# Substitutions in a minibinder against HTH-type transcriptional regulator R00410

The target was HTH-type transcriptional regulator R00410, from Rhodobacterales.

Target sequence: MPHPVDVHVGTKIRLTRASRGISQQKLSEMLGISFQQLQKYERGINRISASRLWEVSQALGVQISYFFDGADGGEGQEIEEISTRTIELATQINQIPNEAVKNQIVGLIKACT

Starting binder sequence: SLSYLIYVEILLKNYPEYKDAIEFVLSQEGILDFDFDEEKKILYVVVDDEEEFEEVIKFGNERGLEYKVEKDEDGEITIMFKMEKVN

Here is the predicted structure of the unmutated complex.
């Protein structure tokens, strides 16, 4: 059973990498590891070493501490503001023309809340 | 999960020309993960189940995509589709 912090760190790696337009294959090449190893780090099922996490932070241009933000429940007290990004995501969901895909996405949201 | 939805949204923004492939992936509950490499023009799809493997191969065959398959030590299968159409 994966450790929750490993899952959190993997998620942060994945979202940071994808946001910068870097594929899993490209990041794995930058780190000198296989595509499969990187993908399992991102899914949190393989535990990443501290030295490897340092290399990821350098490759993605973030402080290593960024990968741990929110891992312990966070000091980030929820502020009642709805972020611009949240509004954009809601708008994008409404614009999905394929009803089966839209319904699956909505269903995932409901399952997580 | 919510992080998966955010990831999919990022991929749709980055790769709008591959919307058909992303919709296929989202329609399949048996796909463990996927990604695109824009530089290599490769779609990666990960499964661990023979029925889902066959559905993914069917998707590629219907679109004439060449592909390679790798299996790792954990039994997970990565299907790598070349996303340039063969004329």
């Amino acid at each position: 059973m994966p450790h929750p912090v490993d899952v959190h760190v993997g998620t942060k790696i994945r979202l940071t990498r994808a946001s910068r337009g870097i594929s899993q294959q490209k990041l794995s090449e930058m780190l000198g590891i296989s595509f499969q190893q990187l993908q399992k780090y991102e899914r949190g099922i393989n535990r990443i070493s501290a030295s490897r996490l340092w290399e990821v932070s350098q490759a993605l241009g973030v402080q290593i501490s960024y990968f741990f933000d929110g891992a312990d429940g966070g000091e980030g007290q929820e502020i009642e503001e709805i972020s611009t990004r949240t509004i954009e995501l809601a708008t994008q969901i409404n614009q999905i023309p394929n009803e089966a895909v839209k319904n699956q996405i909505v269903g995932l949201i409901k399952a997580c809340t | 999960s919510l992080s998966y939805l955010i990831y999919v949204e990022i991929l749709l923004k980055n790769y709008p020309e591959y919307k058909d492939a992303i919709e296929f992936v989202l329609s399949q509950e048996g796909i463990l993960d996927f990604d695109f490499d824009e530089e290599k023009k490769i779609l990666y799809v990960v499964v661990d189940d023979e029925e889902e493997f066959e559905e993914v191969i069917k998707f590629g065959n219907e679109r004439g995509l060449e592909y390679k398959v790798e299996k790792d030590e954990d039994g997970e299968i990565t299907i790598m589709f070349k996303m340039e159409k063969v004329n």

All structures and effects on binding described here were computed by a model, not measured in a laboratory.

## Step 1: Ser1 to Val, Phe34 to Leu

Binder Ser1 grazed target Leu108 and Cys112, and binder Phe34 grazed target Gln24. The pair was worth a look, because it impaired predicted binding. Neither new residue held a contact, the binder shifted, and its Leu5 and Ile10 lost packing. Such faint original contacts did not explain the loss. The starting design remained the incumbent, the best so far.

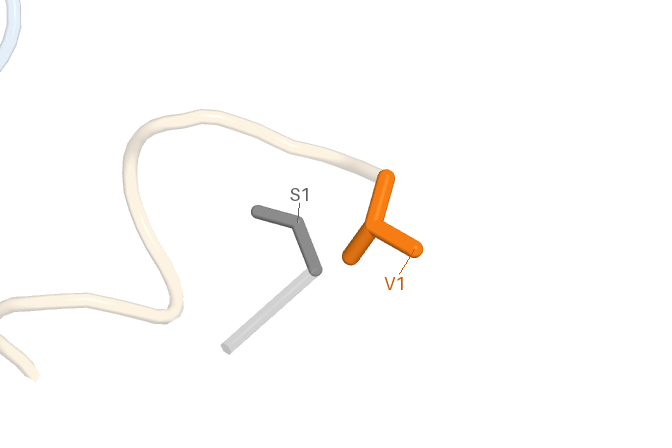
Ser1 to Val, with the old binder laid onto the new pose, the old side chain gray and the new orange; target residues, blue in close-ups, are too distant to appear. Throughout, dashed lines are the polar contacts of just the one model drawn; only those that persist from model to model count as bonds in the text.

## Step 2: Leu26 to His, Asp35 to Pro

Binder Leu26 touched target Val101 and Gln104. Binder Asp35 formed a salt bridge with target Arg17 and a hydrogen bond to the target backbone at Gln24. This variant's predicted engagement faded sharply, and no reliable pose emerged. Proline removed the carboxylate and may have distorted the first strand, although His26 could share the blame.

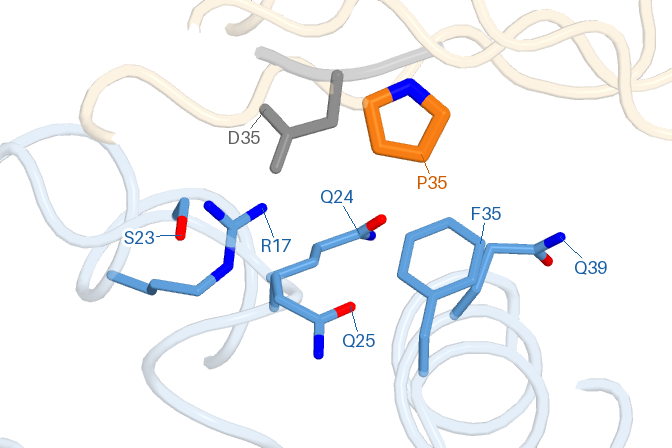
Asp35 to Pro, near target Arg17, Ser23 and Gln24.

## Step 3: Glu9 to Phe, Asp35 to His

Binder Glu9 hydrogen-bonded to target Gln92, while binder Asp35 paired with target Arg17. With both substitutions in place, the modelled target was engaged far worse than by the incumbent. The binder could not be placed with confidence. Losing the negative charge beside Arg17 was again a plausible cause.

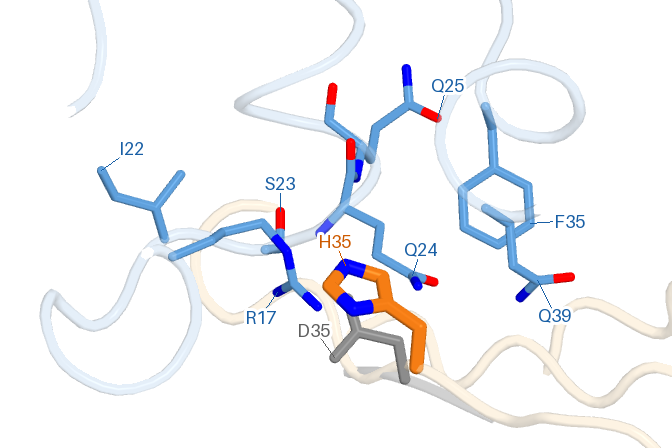
Asp35 to His, laid onto the earlier pose beside target Arg17 and Gln24.

## Step 4: Tyr15 to Ser, Asp33 to Tyr

Binder Tyr15 brushed target Gly21. Binder Asp33 formed a salt bridge with target Arg14 and touched target Gln39 and Arg43. With these substitutions, the binder appeared to underperform the incumbent in the prediction. Tyr33 made hydrogen bonds to target Arg17, Gln24 and Glu42, but the pose moved. The bulky ring may have forced that rearrangement; added contacts did not guarantee a gain.

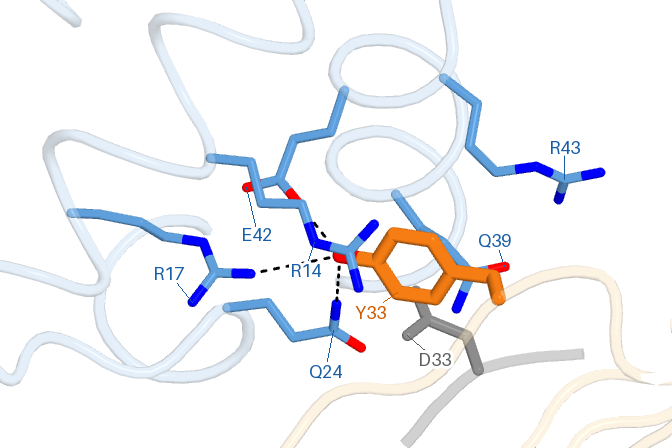
Asp33 to Tyr, among target Arg14, Arg17, Gln24, Gln39, Glu42 and Arg43.

## Step 5: Asp33 to Gln, Asp35 to Thr

These binder aspartates paired with target Arg14 and Arg17, respectively. Assessed against the target, the variant showed a large loss in predicted affinity. Its placement was uncertain. Both charges had gone together, but the similar results of steps 2 and 3 pointed toward position 35.

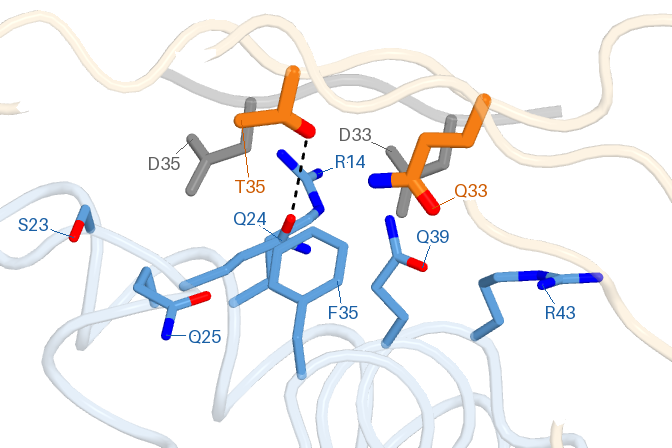
Asp33 to Gln and Asp35 to Thr, near target Arg14, Gln24, Gln39 and Arg43.

## Step 6: Leu2 to Phe, Ser3 to Thr

In the binder's first helix, Leu2 lightly touched target Cys112, and Ser3 skimmed target Thr11 and Leu15. The pair merited a look, because it left predicted binding about the same. Thr3 packed against Thr11, while Phe2 found no steady partner. This end of the helix probably contributed little, and neither substitution was kept.

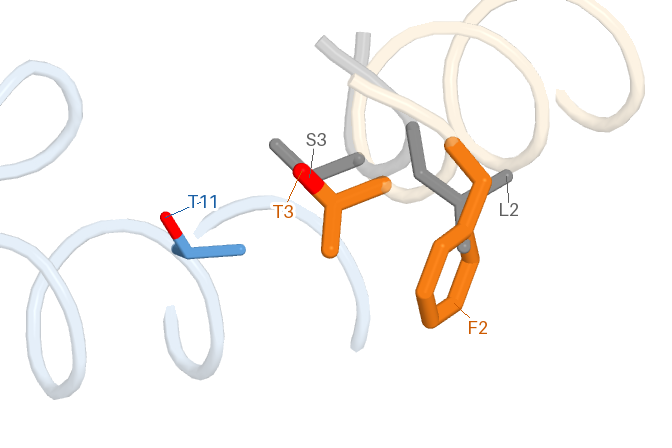
Ser3 to Thr and Leu2 to Phe, with target Thr11.

## Step 7: Glu9 to Tyr, Glu76 to Tyr

Binder Glu9 bonded to target Gln92, and Glu76, on the binder's fourth strand, formed a salt bridge with target Arg43. The variant's engagement was predicted to fade. Tyr9 held no contact, while Tyr76 lay against target Lys40 and Ile45. Aromatic packing apparently did not repay the lost polar interactions.

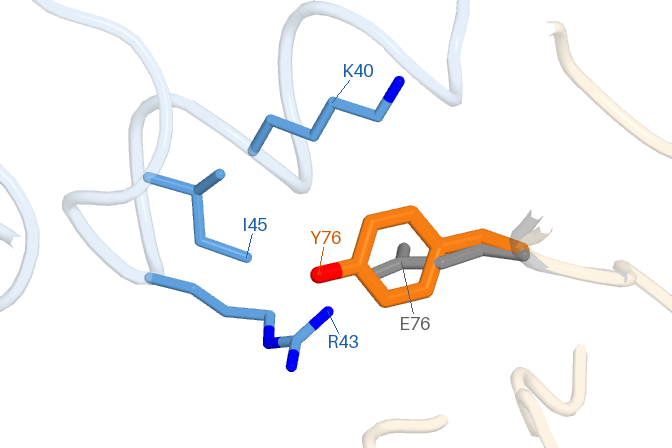
Glu76 to Tyr, with the old binder laid onto the new pose, near target Lys40, Arg43 and Ile45.

## Step 8: Ile31 to Val, Glu70 to Lys

Binder Ile31, in a loop, had no steady partner, and binder Glu70 hydrogen-bonded to target Gln36. With both replaced, the modelled target was engaged about as well as by the incumbent, which was retained. Lys70 rested against Gln36, suggesting that this neutral partner tolerated either charge.

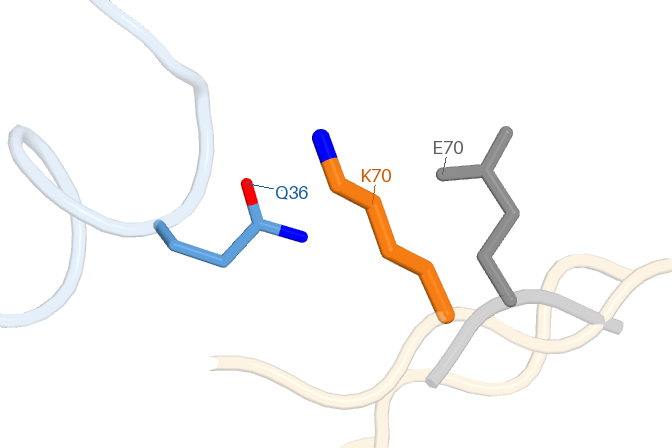
Glu70 to Lys, beside target Gln36.

## Step 9: Asp37 to Tyr, Thr78 to Gly

Binder Asp37 hydrogen-bonded to target Ser23, and binder Thr78 grazed target Phe35 and Gln36. With these substitutions, the binder appeared to match the incumbent in the model. The pose shifted, and Tyr37 packed against target Gln25 and Phe35, perhaps offsetting the lost Ser23 bond and a broken salt bridge to target Glu29. The incumbent stayed.

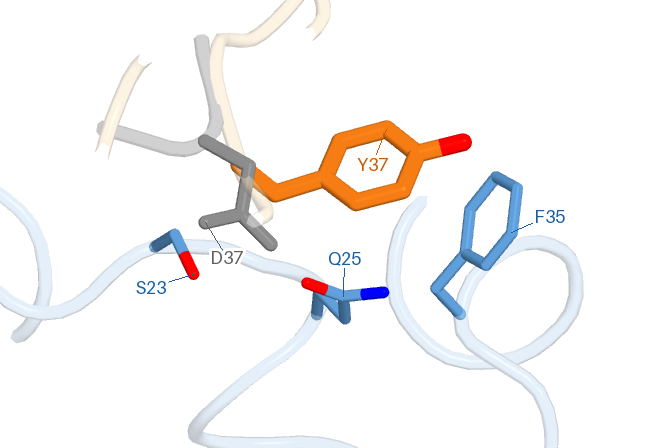
Asp37 to Tyr, with the old binder laid onto the new pose, near target Ser23, Gln25 and Phe35.

## Step 10: Ile6 to Glu, Ile10 to Glu

These isoleucines in the binder's first helix lay against target Leu15 and Ala18, respectively. Assessed against the target, the variant showed essentially no change in predicted affinity and was not kept. Glu6 only brushed Leu15, but Glu10 packed against target Ala18 and Ser19. Glutamate's methylene groups may have supplied enough nonpolar surface.

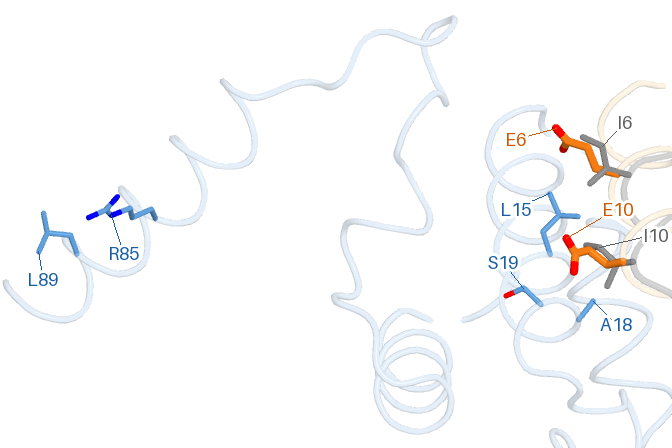
Ile10 to Glu and Ile6 to Glu, with target Leu15, Ala18, Ser19, Arg85 and Leu89.

## Step 11: Ile10 to His, Lys40 to Ser

Binder Ile10 touched target Ala18, while the binder's Lys40 touched target Gln25 and formed a salt bridge with target Glu29. The pair was worth a look, because it greatly impaired predicted binding. Neither replacement held a contact, and the binder shifted. A poorly fitting ring, a serine unable to replace the salt bridge, or both could have been responsible.

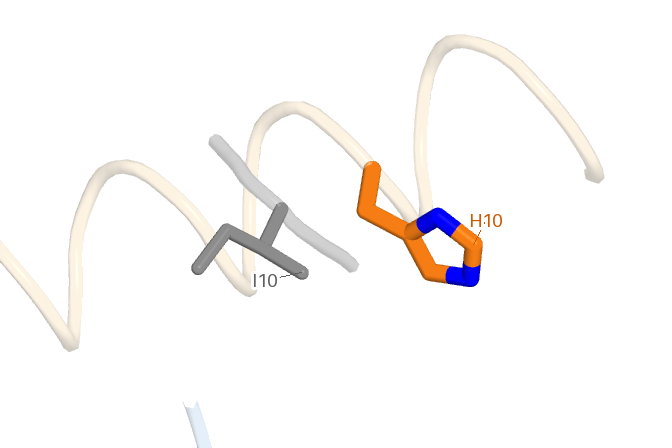
Ile10 to His, with the old binder laid onto the new pose and no target residue near enough to draw.

## Step 12: Lys19 to Arg, Glu76 to Gly

Binder Lys19 had no steady target contact, whereas binder Glu76 paired with target Arg43. This variant's computed engagement faded. Neither new residue held on to the target. As in step 7, the missing salt bridge was a likely cause, and glycine may also have loosened the strand.

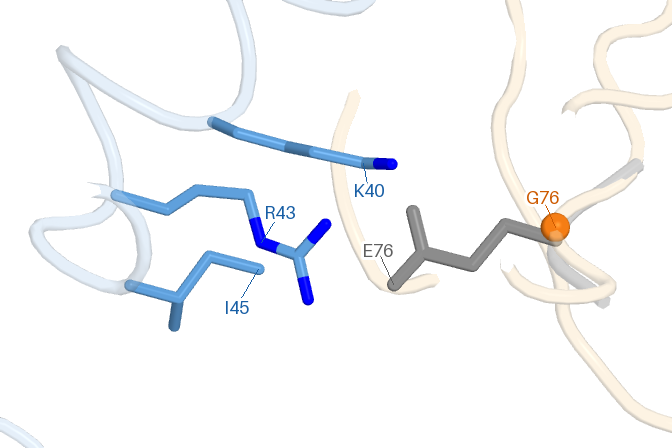
Glu76 to Gly, near target Lys40, Arg43 and Ile45.

## Step 13: Tyr7 to Gln, Thr78 to Asn

Binder Tyr7 packed against target Arg14 and Ala18 and hydrogen-bonded to target Arg17; binder Thr78 skimmed target Phe35 and Gln36. With both replaced, the modelled target was engaged worse than by the incumbent. Gln7 kept only Ala18, and Asn78 touched Gln36. Since position 78 had tolerated glycine, losing the tyrosine seemed the likelier cause.

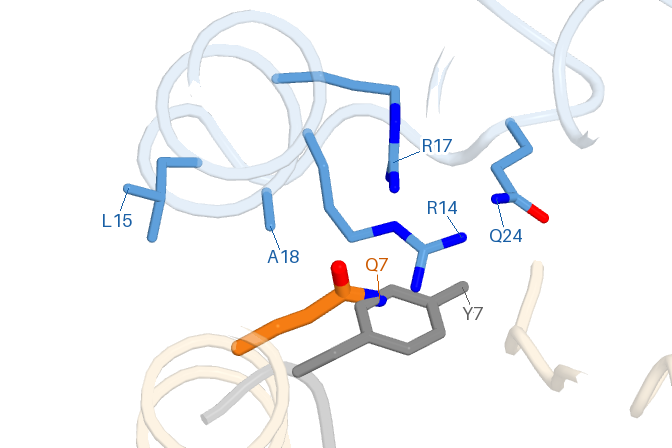
Tyr7 to Gln, near target Arg14, Leu15, Arg17 and Ala18.

## Step 14: Phe34 to Asp, Glu39 to Ile

Binder Phe34 and Glu39 made only glancing contact with target Gln24 and Lys26, respectively. With these substitutions, the binder appeared to fall far below the incumbent in the prediction. No dependable pose emerged, and the old contacts did not explain why. Phe34 may have supported the binder's own fold, which would also fit step 1.

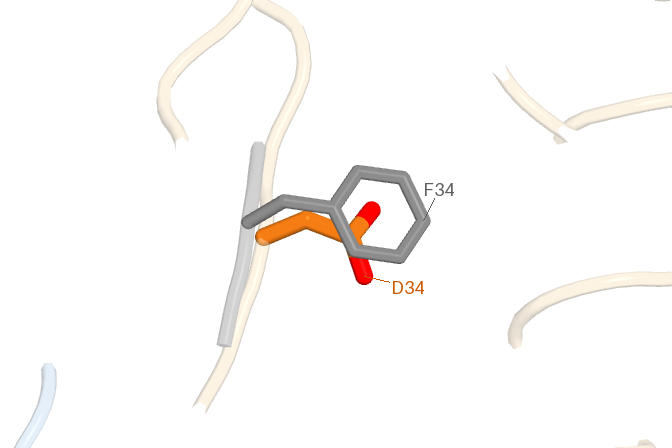
Phe34 to Asp, with no target residue close enough to show.

## Step 15: Asp33 to Gly, Lys40 to Arg

Binder Asp33 contacted target Arg14, Gln39 and Arg43, and binder Lys40 contacted target Gln25 and Glu29. Assessed against the target, the variant showed a gain in predicted affinity and became the incumbent. Arg40 preserved lysine's contacts, Gly33 merely grazed Gln39, and binder Leu32 now packed against Arg43. Removing the aspartate may have let the strand settle, or arginine may have suited Glu29 better; the effects were not separated.

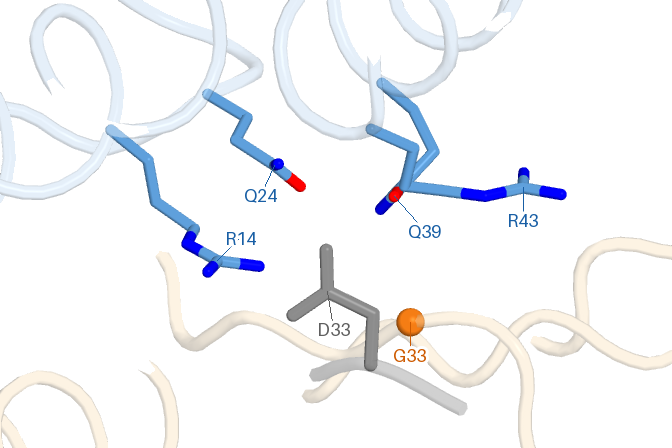
Asp33 to Gly, near target Arg14, Gln24, Gln39 and Arg43.

## Step 16: Gly33 to Asn, Glu38 to Asp

Binder Gly33 scarcely reached target Gln39, and Glu38, in a binder loop, had no steady partner. The pair merited a look, because it greatly improved predicted binding, and both substitutions were carried forward. Asn33 hydrogen-bonded to target Arg14 and Gln24 and packed against Gln39, which also gained a bond from binder Glu76. Asp38 held no contact, so the compact amide was the likelier contributor, though it was not tested alone.

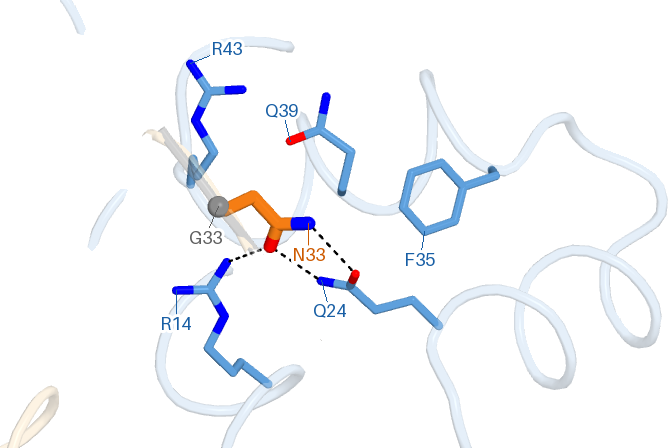
Gly33 to Asn, among target Arg14, Gln24, Phe35, Gln39 and Arg43.

## Step 17: Tyr7 to Gln, Asp37 to Leu

In the new incumbent, Tyr7 contacted target Arg14, Leu15, Arg17 and Ala18, and binder Asp37 rested against target Ser23. The variant's predicted engagement faded sharply. Gln7 bonded to Arg14 and touched Ala18, while Leu37 met target Gln25. As in step 13, binder Asn14 lost its hydrogen bond to the Ala18 backbone, suggesting that the tyrosine helped seat the helix. Leu37 may have added to the loss.

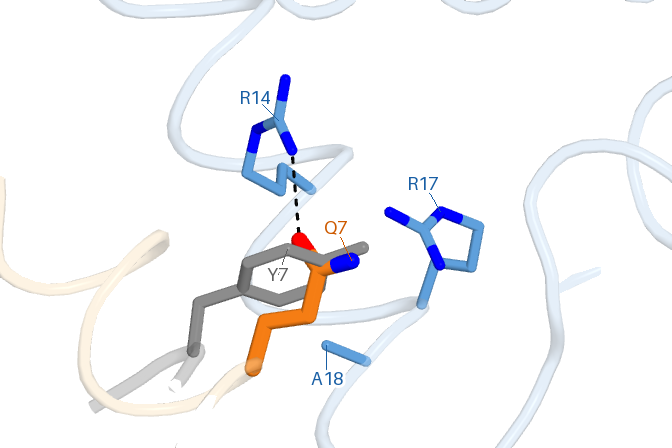
Tyr7 to Gln, with the old binder laid onto the new pose, near target Arg14, Arg17 and Ala18.

## Step 18: Asn14 to Asp, Glu76 to Lys

Binder Asn14 bonded to the backbone of target Ala18, and binder Glu76 held target Gln39 and Arg43. With both replaced, the modelled target was engaged far worse than by the incumbent. The pose was unresolved. Aspartate lacks asparagine's side-chain hydrogen-bond donor, and lysine would face a positive patch, so either could have contributed.

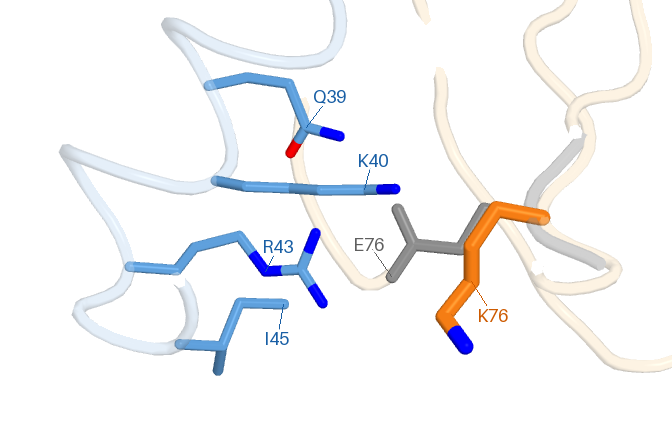
Glu76 to Lys, laid onto the earlier pose near target Gln39, Lys40, Arg43 and Ile45.

## The overall best design

The step 16 variant ranked highest, with predicted binding far better than the start. It carried Asp33 to Asn, Glu38 to Asp and Lys40 to Arg.

Final binder sequence: SLSYLIYVEILLKNYPEYKDAIEFVLSQEGILNFDFDDERKILYVVVDDEEEFEEVIKFGNERGLEYKVEKDEDGEITIMFKMEKVN

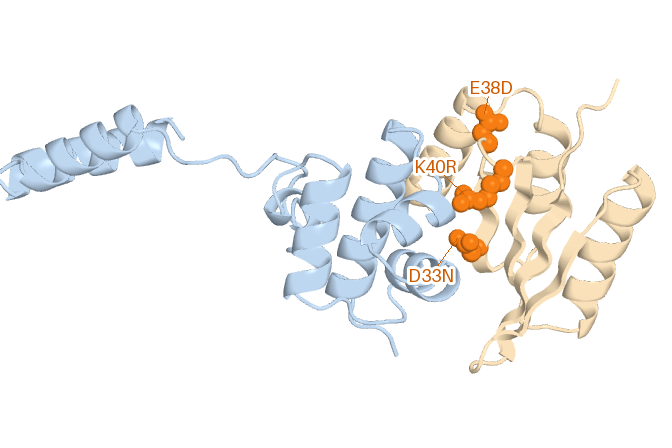
The final complex, with the target pale blue, the binder pale orange and the side chains that differ from the start as orange spheres.

## What this target wanted from a binder

The predictions favored a polar first strand, with a compact, neutral Asn33 bonding to target Arg14 and Gln24, and an acidic Asp35 facing target Arg17. On the binder's first helix they favored aromatic Tyr7, accompanied by packing from position 10 and a hydrogen bond from Asn14, both to target Ala18.

They also favored complementary charges: binder Glu76 opposite target Arg43, and a long basic side chain at binder position 40 opposite target Glu29. Binder Tyr44 and Val46 covered target Phe35, and binder Asp72 and Asp74 paired with target Lys40, but these positions were never varied.

Because substitutions came in pairs, lessons about single positions remained inferences. The predictions tolerated the changes tried at binder positions 2, 3, 6, 31 and 70. They argued against replacing Tyr7, Phe34, Asp35 or Glu76, and against placing a bulky ring at position 33.